# Substitutions in a minibinder against a bacteriocin immunity protein

The target is a bacteriocin immunity protein.

Target sequence: MVGMAEPNLESLIKDLYNHARHDLSEDLVAALLETAKKLPTTNEQLQAVRLSGLVNRELLLNPKHPAPELLNLARFIKREEAKYRGTATSALMYEELFKML

Starting binder sequence: MSLKKLLKEIARGMKELEDEALEKNNAKYYENLSLFISAAKSTLKKYIEYIEKNKGDSSKKALKEIKAILKYIKKFQ

Modelled complex:
């Protein structure tokens, strides 16, 4: 059996940017670029959670035909949030996201 | 996005996805509905937190409207 790497945040945001950016709000496009720039030096899961607000907003604006790449990113973010729910790491991630508001 | 616009868009999107899912009866559209509901719940919870931190006379009405939408959304989980 060949070990297949699961999609990571970098590949997901690249796919979304390259294939669907024209269908996205400018705020989300800018956030994708900023996240890609920061990923080599920052926590992937924290960056995923930081994107969640803008991804959620994009899903709400285009419910019938979201880009497949947007759905892939949204599923990844949902899984990352679930992994950290109820842990000390989860509390830190929510505190940092709250400061962004 | 203003709260009033957000609530209006959530109600519209729920109806569109619900109708589409029933008509097409396939897993892709039910997954879209599930992700939409998750997005709506997460966004509304942030608004609740903001309103509770910035209490004012109008906040009671806003919270009541948000809670009504969340109750409606629970039907689809």
């Amino acid at each position: 059996m060949v070990g297949m790497a699961e999609p990571n945040l970098e590949s997901l945001i690249k796919d979304l940017y390259n294939h669907a950016r024209h269908d996205l709000s400018e705020d989300l496009v800018a956030a994708l670029l900023e996240t890609a720039k920061k990923l080599p030096t920052t926590n992937e899961q924290l960056q995923a959670v930081r994107l969640s607000g803008l991804v959620n907003r994009e899903l709400l604006l285009n419910p019938k035909h979201p880009a497949p790449e947007l759905l892939n990113l949204a599923r990844f973010i949902k899984r990352e949030e679930a992994k950290y729910r109820g842990t000390a790491t989860s509390a830190l991630m929510y505190e940092e996201l709250f400061k962004m508001l | 996005m203003s709260l009033k616009k957000l609530l209006k868009e959530i109600a519209r999107g729920m109806k569109e996805l619900e109708d589409e899912a029933l008509e097409k009866n396939n897993a892709k559209y039910y997954e879209n509905l599930s992700l939409f509901i998750s997005a709506a719940k997460s966004t509304l919870k942030k608004y609740i937190e903001y309103i509770e931190k910035n209490k004012g006379d109008s906040s009671k009405k806003a919270l009541k409207e948000i809670k009504a939408i969340l109750k409606y959304i629970k039907k689809f989980q």

All structures and outcomes here are predictions from a model, not measurements, and real binding may differ.

Step 1. Binder Tyr50, in helix 2, is changed to Phe. By the model, binding is about as likely as before. Neither ring makes steady contact with the target, so removing the hydroxyl appears to cost little. A salt bridge forms elsewhere, between binder Glu20 and target Lys64, without evident benefit. The starting design remains the incumbent.

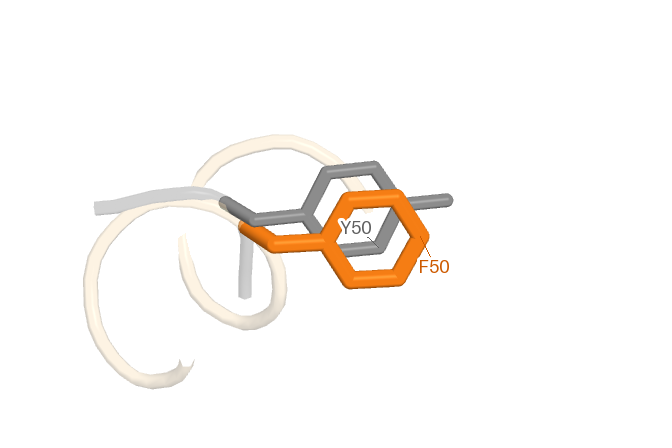
Tyr50 to Phe, with the old side chain gray and the new one orange; target residues, blue in close-ups, are too distant to be drawn here. Here and below, any dashes link polar atoms that lie close in one sampled model; the description keeps to bonds found in a majority of the models.

Step 2. Leu6 to Lys, in helix 1, makes the design less likely to bind, by the model. The leucine only grazes target Leu60, and with lysine the binder cannot be placed reliably. A charge may be unwelcome beside this nonpolar target residue. Leu6 stays.

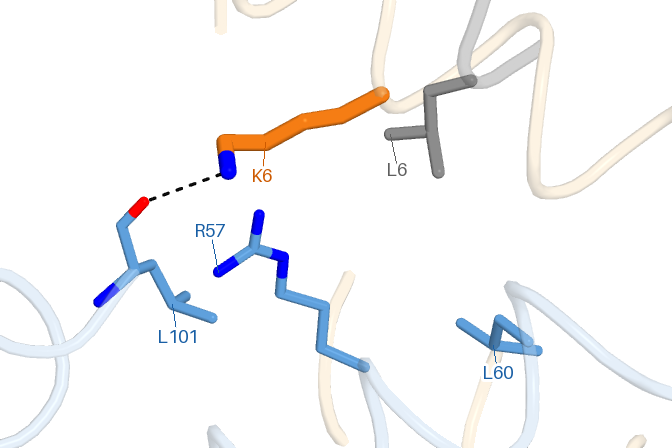
Leu6 to Lys, with target Arg57, Leu60 and Leu101.

Step 3. Ala39 to Arg, in helix 2, lowers the predicted likelihood of binding and is discarded. The alanine's methyl group rests against target Asn56, Leu59 and Leu60, whereas the arginine variant has no dependable bound arrangement. The helix probably lies too close to the target here to admit a long, charged side chain.

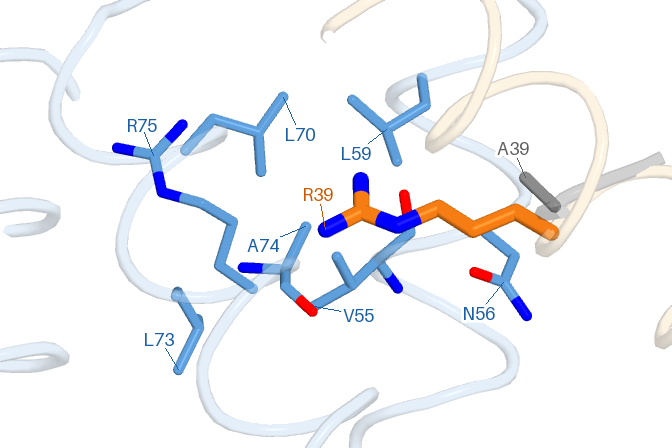
Ala39 to Arg, laid onto the earlier design's pose, with target residues including Asn56, Leu59 and Arg75.

Step 4. Phe36 to Tyr, in helix 2, leaves the modelled chance of binding essentially unchanged. Phenylalanine lies against target Leu60 and Pro63. Tyrosine keeps both contacts, reaches target Leu59 and forms a hydrogen bond to the backbone of Leu60. These additions bring no clear advantage in this design, and the incumbent stands.

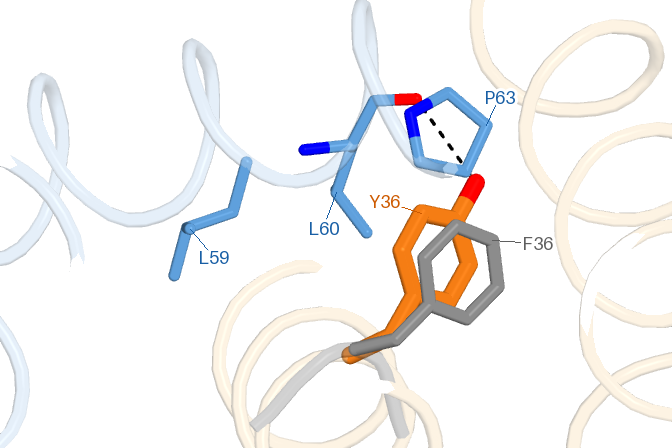
Phe36 to Tyr, with target Leu59, Leu60 and Pro63.

Step 5. Glu16 to Tyr, in helix 1, is combined with Gly56 to His, in a binder loop. The model finds this variant more likely to bind, and it becomes the incumbent. Glu16 touches target Lys64, while Tyr16 covers both Lys64 and Pro63, in keeping with the tendency of aromatic rings to stack against proline. Binder residue 56 has no steady target contact in either form. The tyrosine is the more obvious explanation, but the two effects cannot be separated.

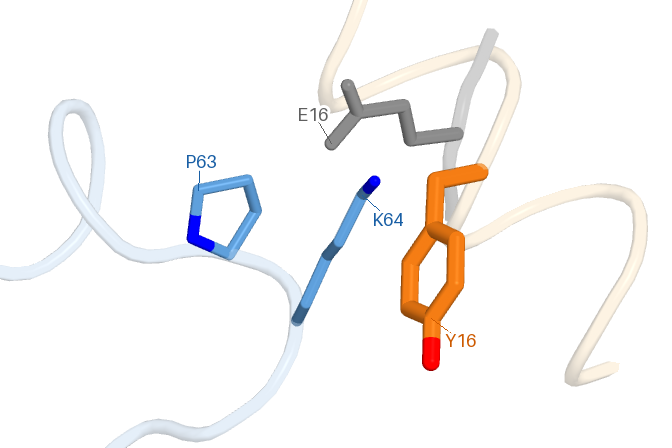
Glu16 to Tyr, with target Pro63 and Lys64.

Step 6. With Asn32 to Leu, in helix 2, predicted binding becomes more likely, and the substitution is carried forward. Asparagine merely brushes target Leu71, whereas leucine settles against both Leu71 and Pro66. A hydrocarbon side chain plausibly suits this nonpolar patch better than an amide does. Binder Glu9 also comes into contact with target Leu61.

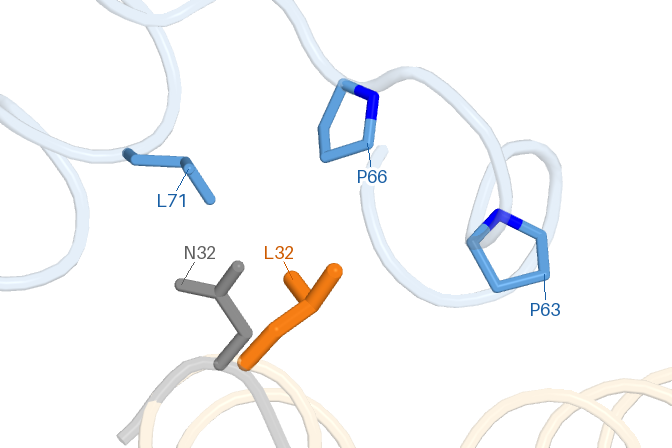
Asn32 to Leu, with target Pro63, Pro66 and Leu71.

Step 7. Phe36 to Tyr is repeated on the current incumbent. The variant is more likely to bind, by the model, and takes over. Both rings contact target Leu59, Leu60 and Pro63, but tyrosine adds the hydrogen bond to the Leu60 backbone, and binder Tyr16 renews its contact with Pro63. The same bond brings no clear gain in step 4, so its value may depend on the substitutions adopted since.

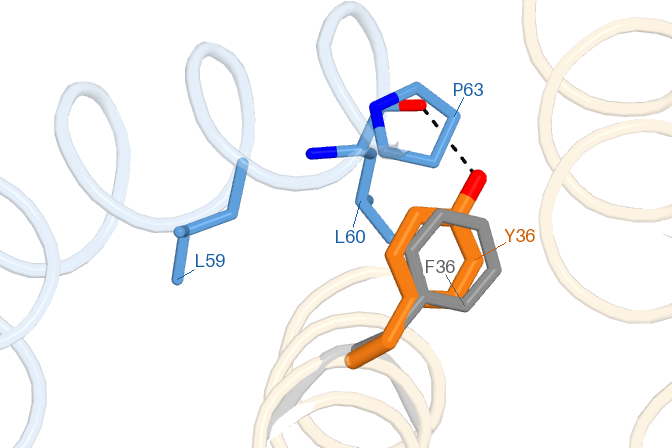
Phe36 to Tyr, beside target Leu59, Leu60 and Pro63.

Step 8. Ala40 to Arg, in helix 2, leaves the design far less likely to bind in the prediction and is dropped. Alanine makes only marginal contact with target Leu60, yet with arginine the model finds no convincing complex. A lightly touching residue need not have room to grow, and the added bulk or charge may keep the helix from seating.

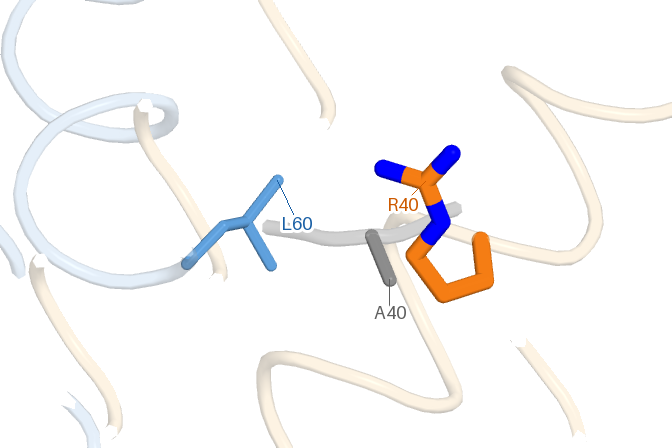
Ala40 to Arg, laid onto the earlier design's pose, with target Leu60.

Step 9. Tyr36 to Leu and Ala39 to Val are made together in helix 2. Modelled binding becomes much less likely, and neither is kept. In the incumbent, Tyr36 supplies its ring contacts and backbone hydrogen bond, and Ala39 meets target Asn56 and Leu60. The variant's placement is uncertain. Leucine lacks both ring and hydroxyl, and branched valine may crowd a tight site, so either or both could be responsible.

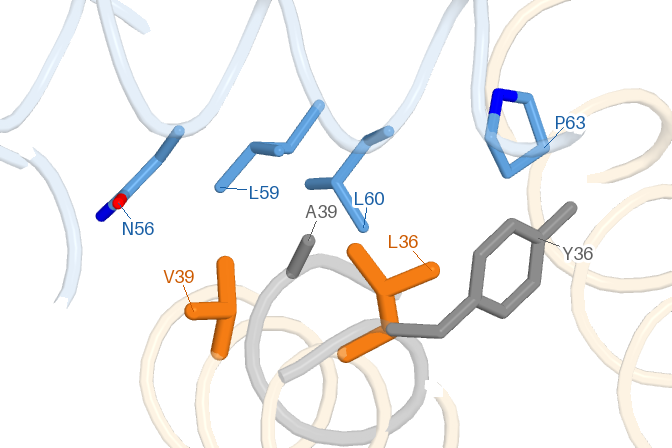
Tyr36 to Leu and Ala39 to Val, with target Asn56, Leu59, Leu60 and Pro63.

Step 10. Glu9 to Gln, in helix 1, accompanies Glu31 to Leu, in helix 2. The model sees little difference in the likelihood of binding, so the incumbent is retained. Gln9 preserves the contact with target Leu61 and adds a hydrogen bond to the backbone of target Leu60. Leu31 gives up the glutamate's contact and salt bridge with target Arg75 and finds no steady partner. A gain and a loss may cancel, or both may be minor.

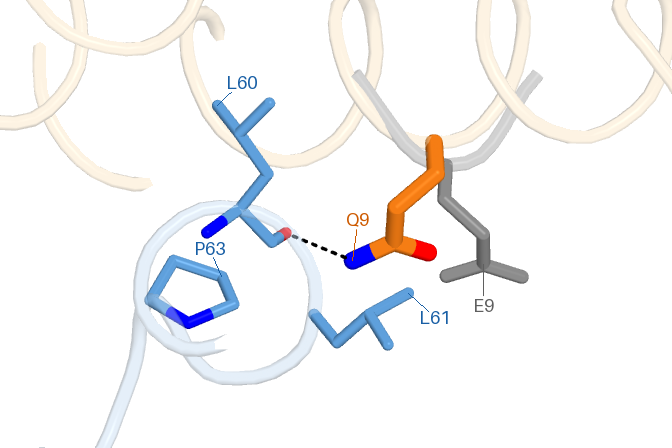
Glu9 to Gln, with target Leu60, Leu61 and Pro63.

Step 11. Gly13 to Trp, in helix 1, gives a design that the model considers less likely to bind. Glycine scarcely reaches target Pro63, while tryptophan lies against Pro63 and Lys64. However, binder Tyr16 and Leu17 both lose Pro63, and binder Glu9 loses target Leu61. The large ring seems to make its contacts at the expense of its neighbours. Gly13 is kept.

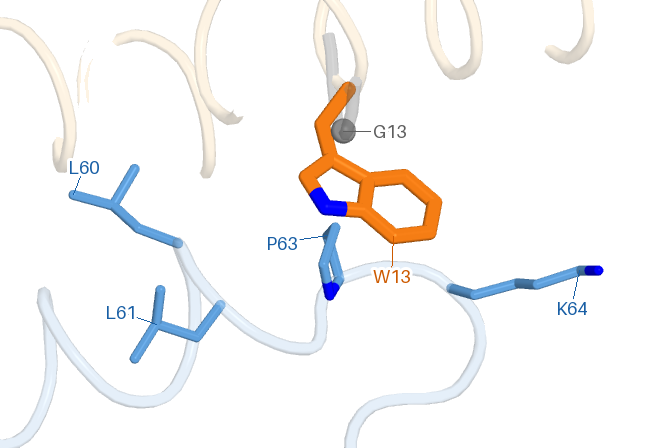
Gly13 to Trp, with target Leu60, Leu61, Pro63 and Lys64.

Step 12. Leu6 to Phe, in helix 1, raises the predicted likelihood of binding and yields a new incumbent. The leucine has no steady target contact at this stage, but phenylalanine fits against target Arg57, Leu60, Leu61 and Met100. Elsewhere, binder Leu3 meets target Leu101, and binder Ser38 forms a hydrogen bond to target Lys78. Together with the lysine in step 2, this suggests a largely nonpolar site that rewards a bigger hydrophobic side chain.

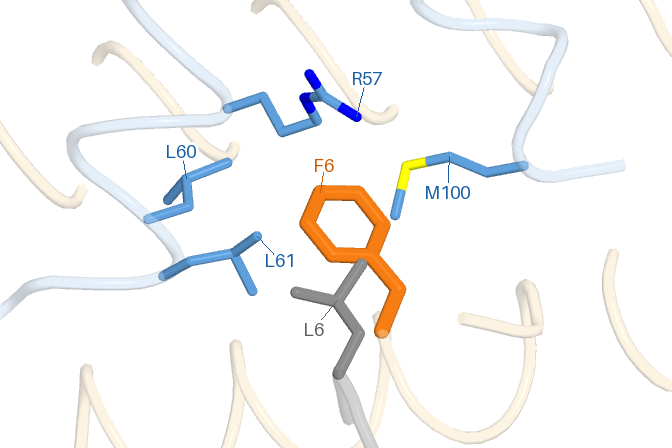
Leu6 to Phe, with target Arg57, Leu60, Leu61 and Met100.

Step 13. Lys46 to Asn, in helix 2, is paired with Ser58 to Lys, in helix 3. By the model, binding is less likely, and the pair is rejected. Lys46 forms a salt bridge with target Glu81 and leans on target Tyr94; the shorter, neutral asparagine keeps only Tyr94. Binder Ser38 loses its hydrogen bond to target Lys78, although binder Leu32 regains target Leu71. Binder residue 58 has no steady target contact either way. The lost polar interactions are a plausible cause, but this step alone does not separate the substitutions.

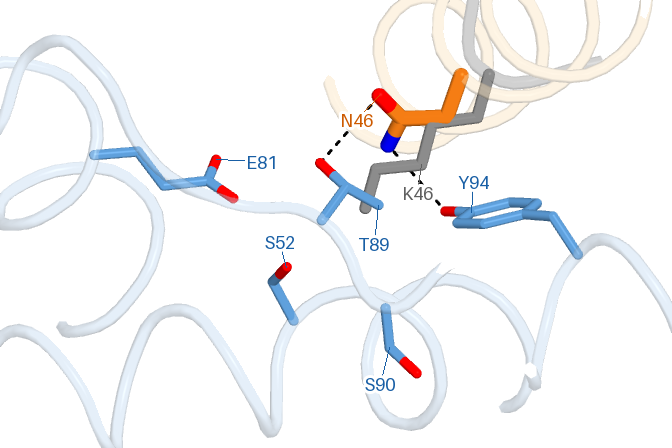
Lys46 to Asn, with target residues including Ser52, Glu81 and Tyr94.

Step 14. After Ala39 to Pro, in helix 2, the modelled chance of binding falls sharply, and alanine stays. Ala39 sits against target Asn56 and Leu60, while the proline variant has no well-defined position on the target. Proline lacks the backbone amide hydrogen that a helix uses, and its ring may distort or crowd this closely fitted stretch.

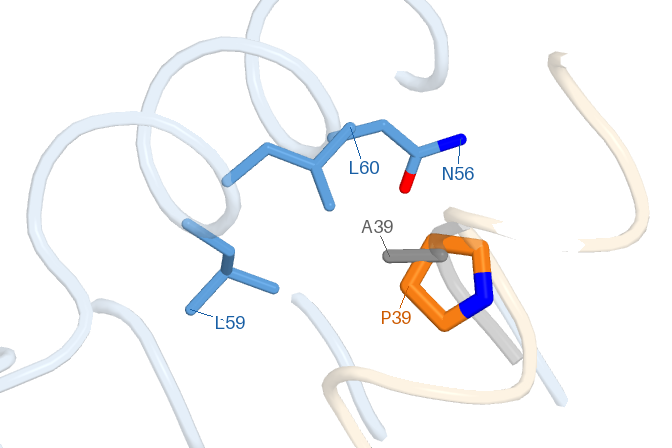
Ala39 to Pro, with target Asn56, Leu59 and Leu60.

Step 15. Tyr50 to Phe, in helix 2, is tried on the present incumbent. The two designs are about equally likely to bind, by the model, and Tyr50 remains. Unlike in step 1, the tyrosine now contacts target Tyr94, Phe98 and Leu101. Phenylalanine keeps Phe98 and exchanges the others for target Glu95. The hydroxyl appears dispensable even when this position is part of the interface.

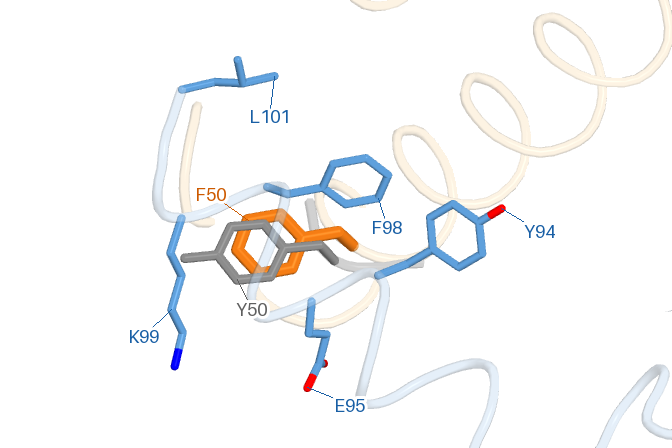
Tyr50 to Phe, with target residues including Tyr94, Glu95, Phe98 and Leu101.

Step 16. Asn26 to Ser, in a binder loop, has no appreciable effect on the predicted likelihood of binding and is not adopted. Neither residue engages the target steadily, which is consistent with one small polar side chain serving as well as another here.

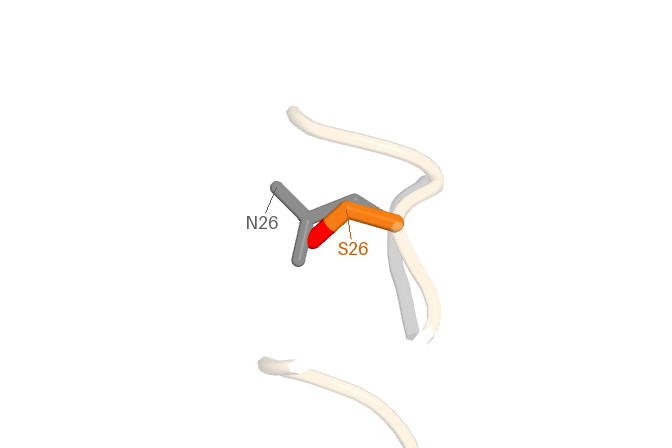
Asn26 to Ser, with no target residue near enough to be drawn.

Step 17. Gly13 to Arg, in helix 1, comes with Glu49 to Tyr, in helix 2. The model rates the variant far less likely to bind, and it is set aside. Where glycine only skims target Pro63, Arg13 contacts target Leu61 and forms hydrogen bonds to the backbones of Leu60 and Leu61. Tyr49 rests on target Tyr94, replacing the glutamate's faint contacts with Ala91 and Tyr94. As in step 11, binder Glu9 loses target Leu61 and binder Tyr16 loses target Pro63. The repetition suggests crowding at position 13, though a contribution from Tyr49 cannot be excluded.

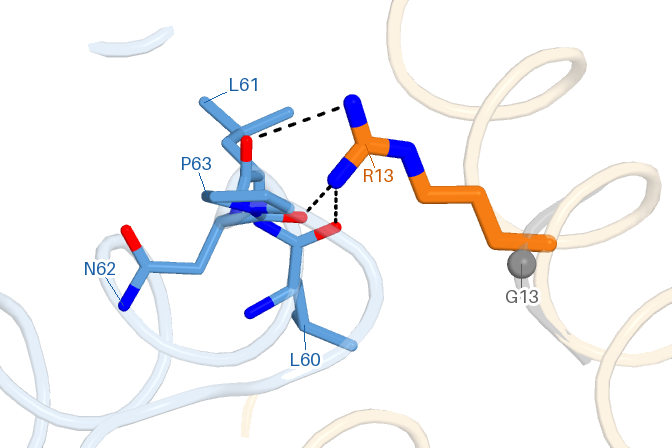
Gly13 to Arg, with target Leu60, Leu61, Asn62 and Pro63.

Step 18. Ser58 to Lys, in helix 3, is made alone. Predicted binding is about as likely as for the incumbent, which stays. Neither side chain has a steady partner on the target. Since this substitution is neutral by itself, the decline in step 13 most probably comes from Lys46 to Asn.

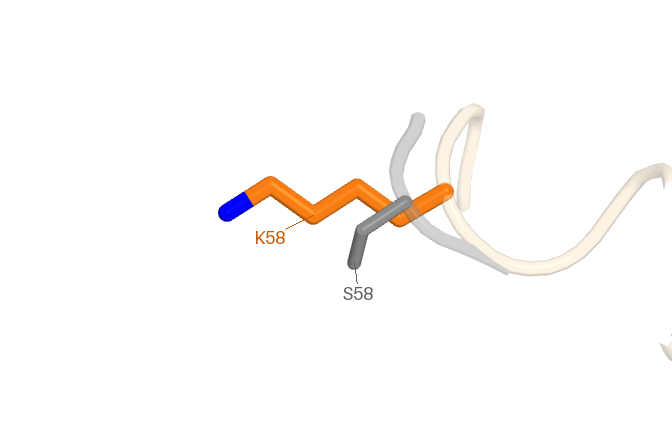
Ser58 to Lys, with no target residue close enough to be shown.

Step 19. Tyr47 to Ser, in helix 2, reduces the likelihood of binding in the model and is not kept. Tyrosine lies across target Leu97, Phe98 and Leu101 and forms a hydrogen bond to the Leu97 backbone. Serine retains only a contact with Leu97, without the bond. Binder Phe6 also loses target Arg57, and binder Glu9 loses target Leu61. Serine is probably too small to cover this hydrophobic surface, and the effect seems to extend to helix 1.

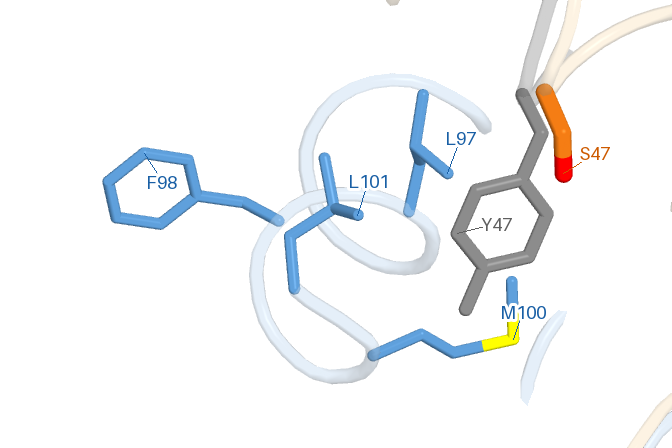
Tyr47 to Ser, with target Leu97, Phe98, Met100 and Leu101.

The best design overall is the incumbent from step 12, which carries Leu6 to Phe, Glu16 to Tyr, Asn32 to Leu, Phe36 to Tyr and Gly56 to His. By the model, it is far more likely to bind than the starting design, and its interface is predicted with confidence.

Final binder sequence: MSLKKFLKEIARGMKYLEDEALEKNNAKYYELLSLYISAAKSTLKKYIEYIEKNKHDSSKKALKEIKAILKYIKKFQ

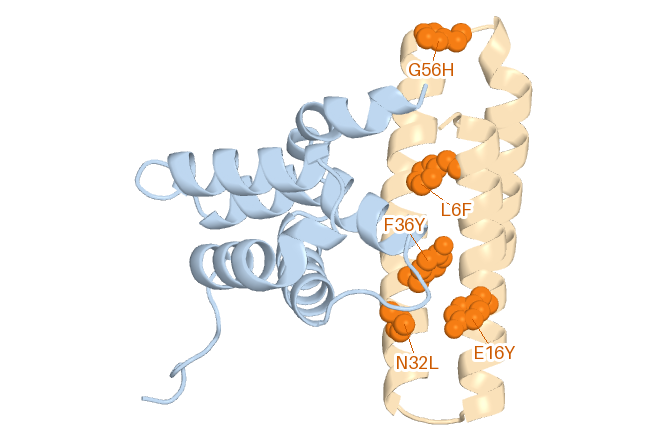
The whole final complex, with the target pale blue, the binder pale orange and the side chains that differ from the start as orange spheres.

The predictions favor a binder whose first two helices cover the target's nonpolar surface around Leu60, Leu61 and Pro63 and extend to the stretch from Tyr94 to Leu101. On the binder, they favor a large hydrophobic ring at position 6, leucine at 32, and tyrosines at 36 and 47, which combine ring contacts with hydrogen bonds to the target backbone. Tyr16 appears to suit target Pro63 and Lys64, although its benefit is seen only together with binder His56. Either Tyr or Phe serves at position 50. Among charged positions, binder Lys46 opposite target Glu81 appears worth keeping, while the need for binder Glu31 opposite target Arg75 is less clear.

The predictions also favor small residues where the binder's helices seem to approach the target closely: Gly13, Ala39 and Ala40. They argue against bulky side chains at these positions, proline at 39, lysine at 6 and short replacements at 46 or 47. New contacts are a poor trade in these models when they displace those of neighbouring residues.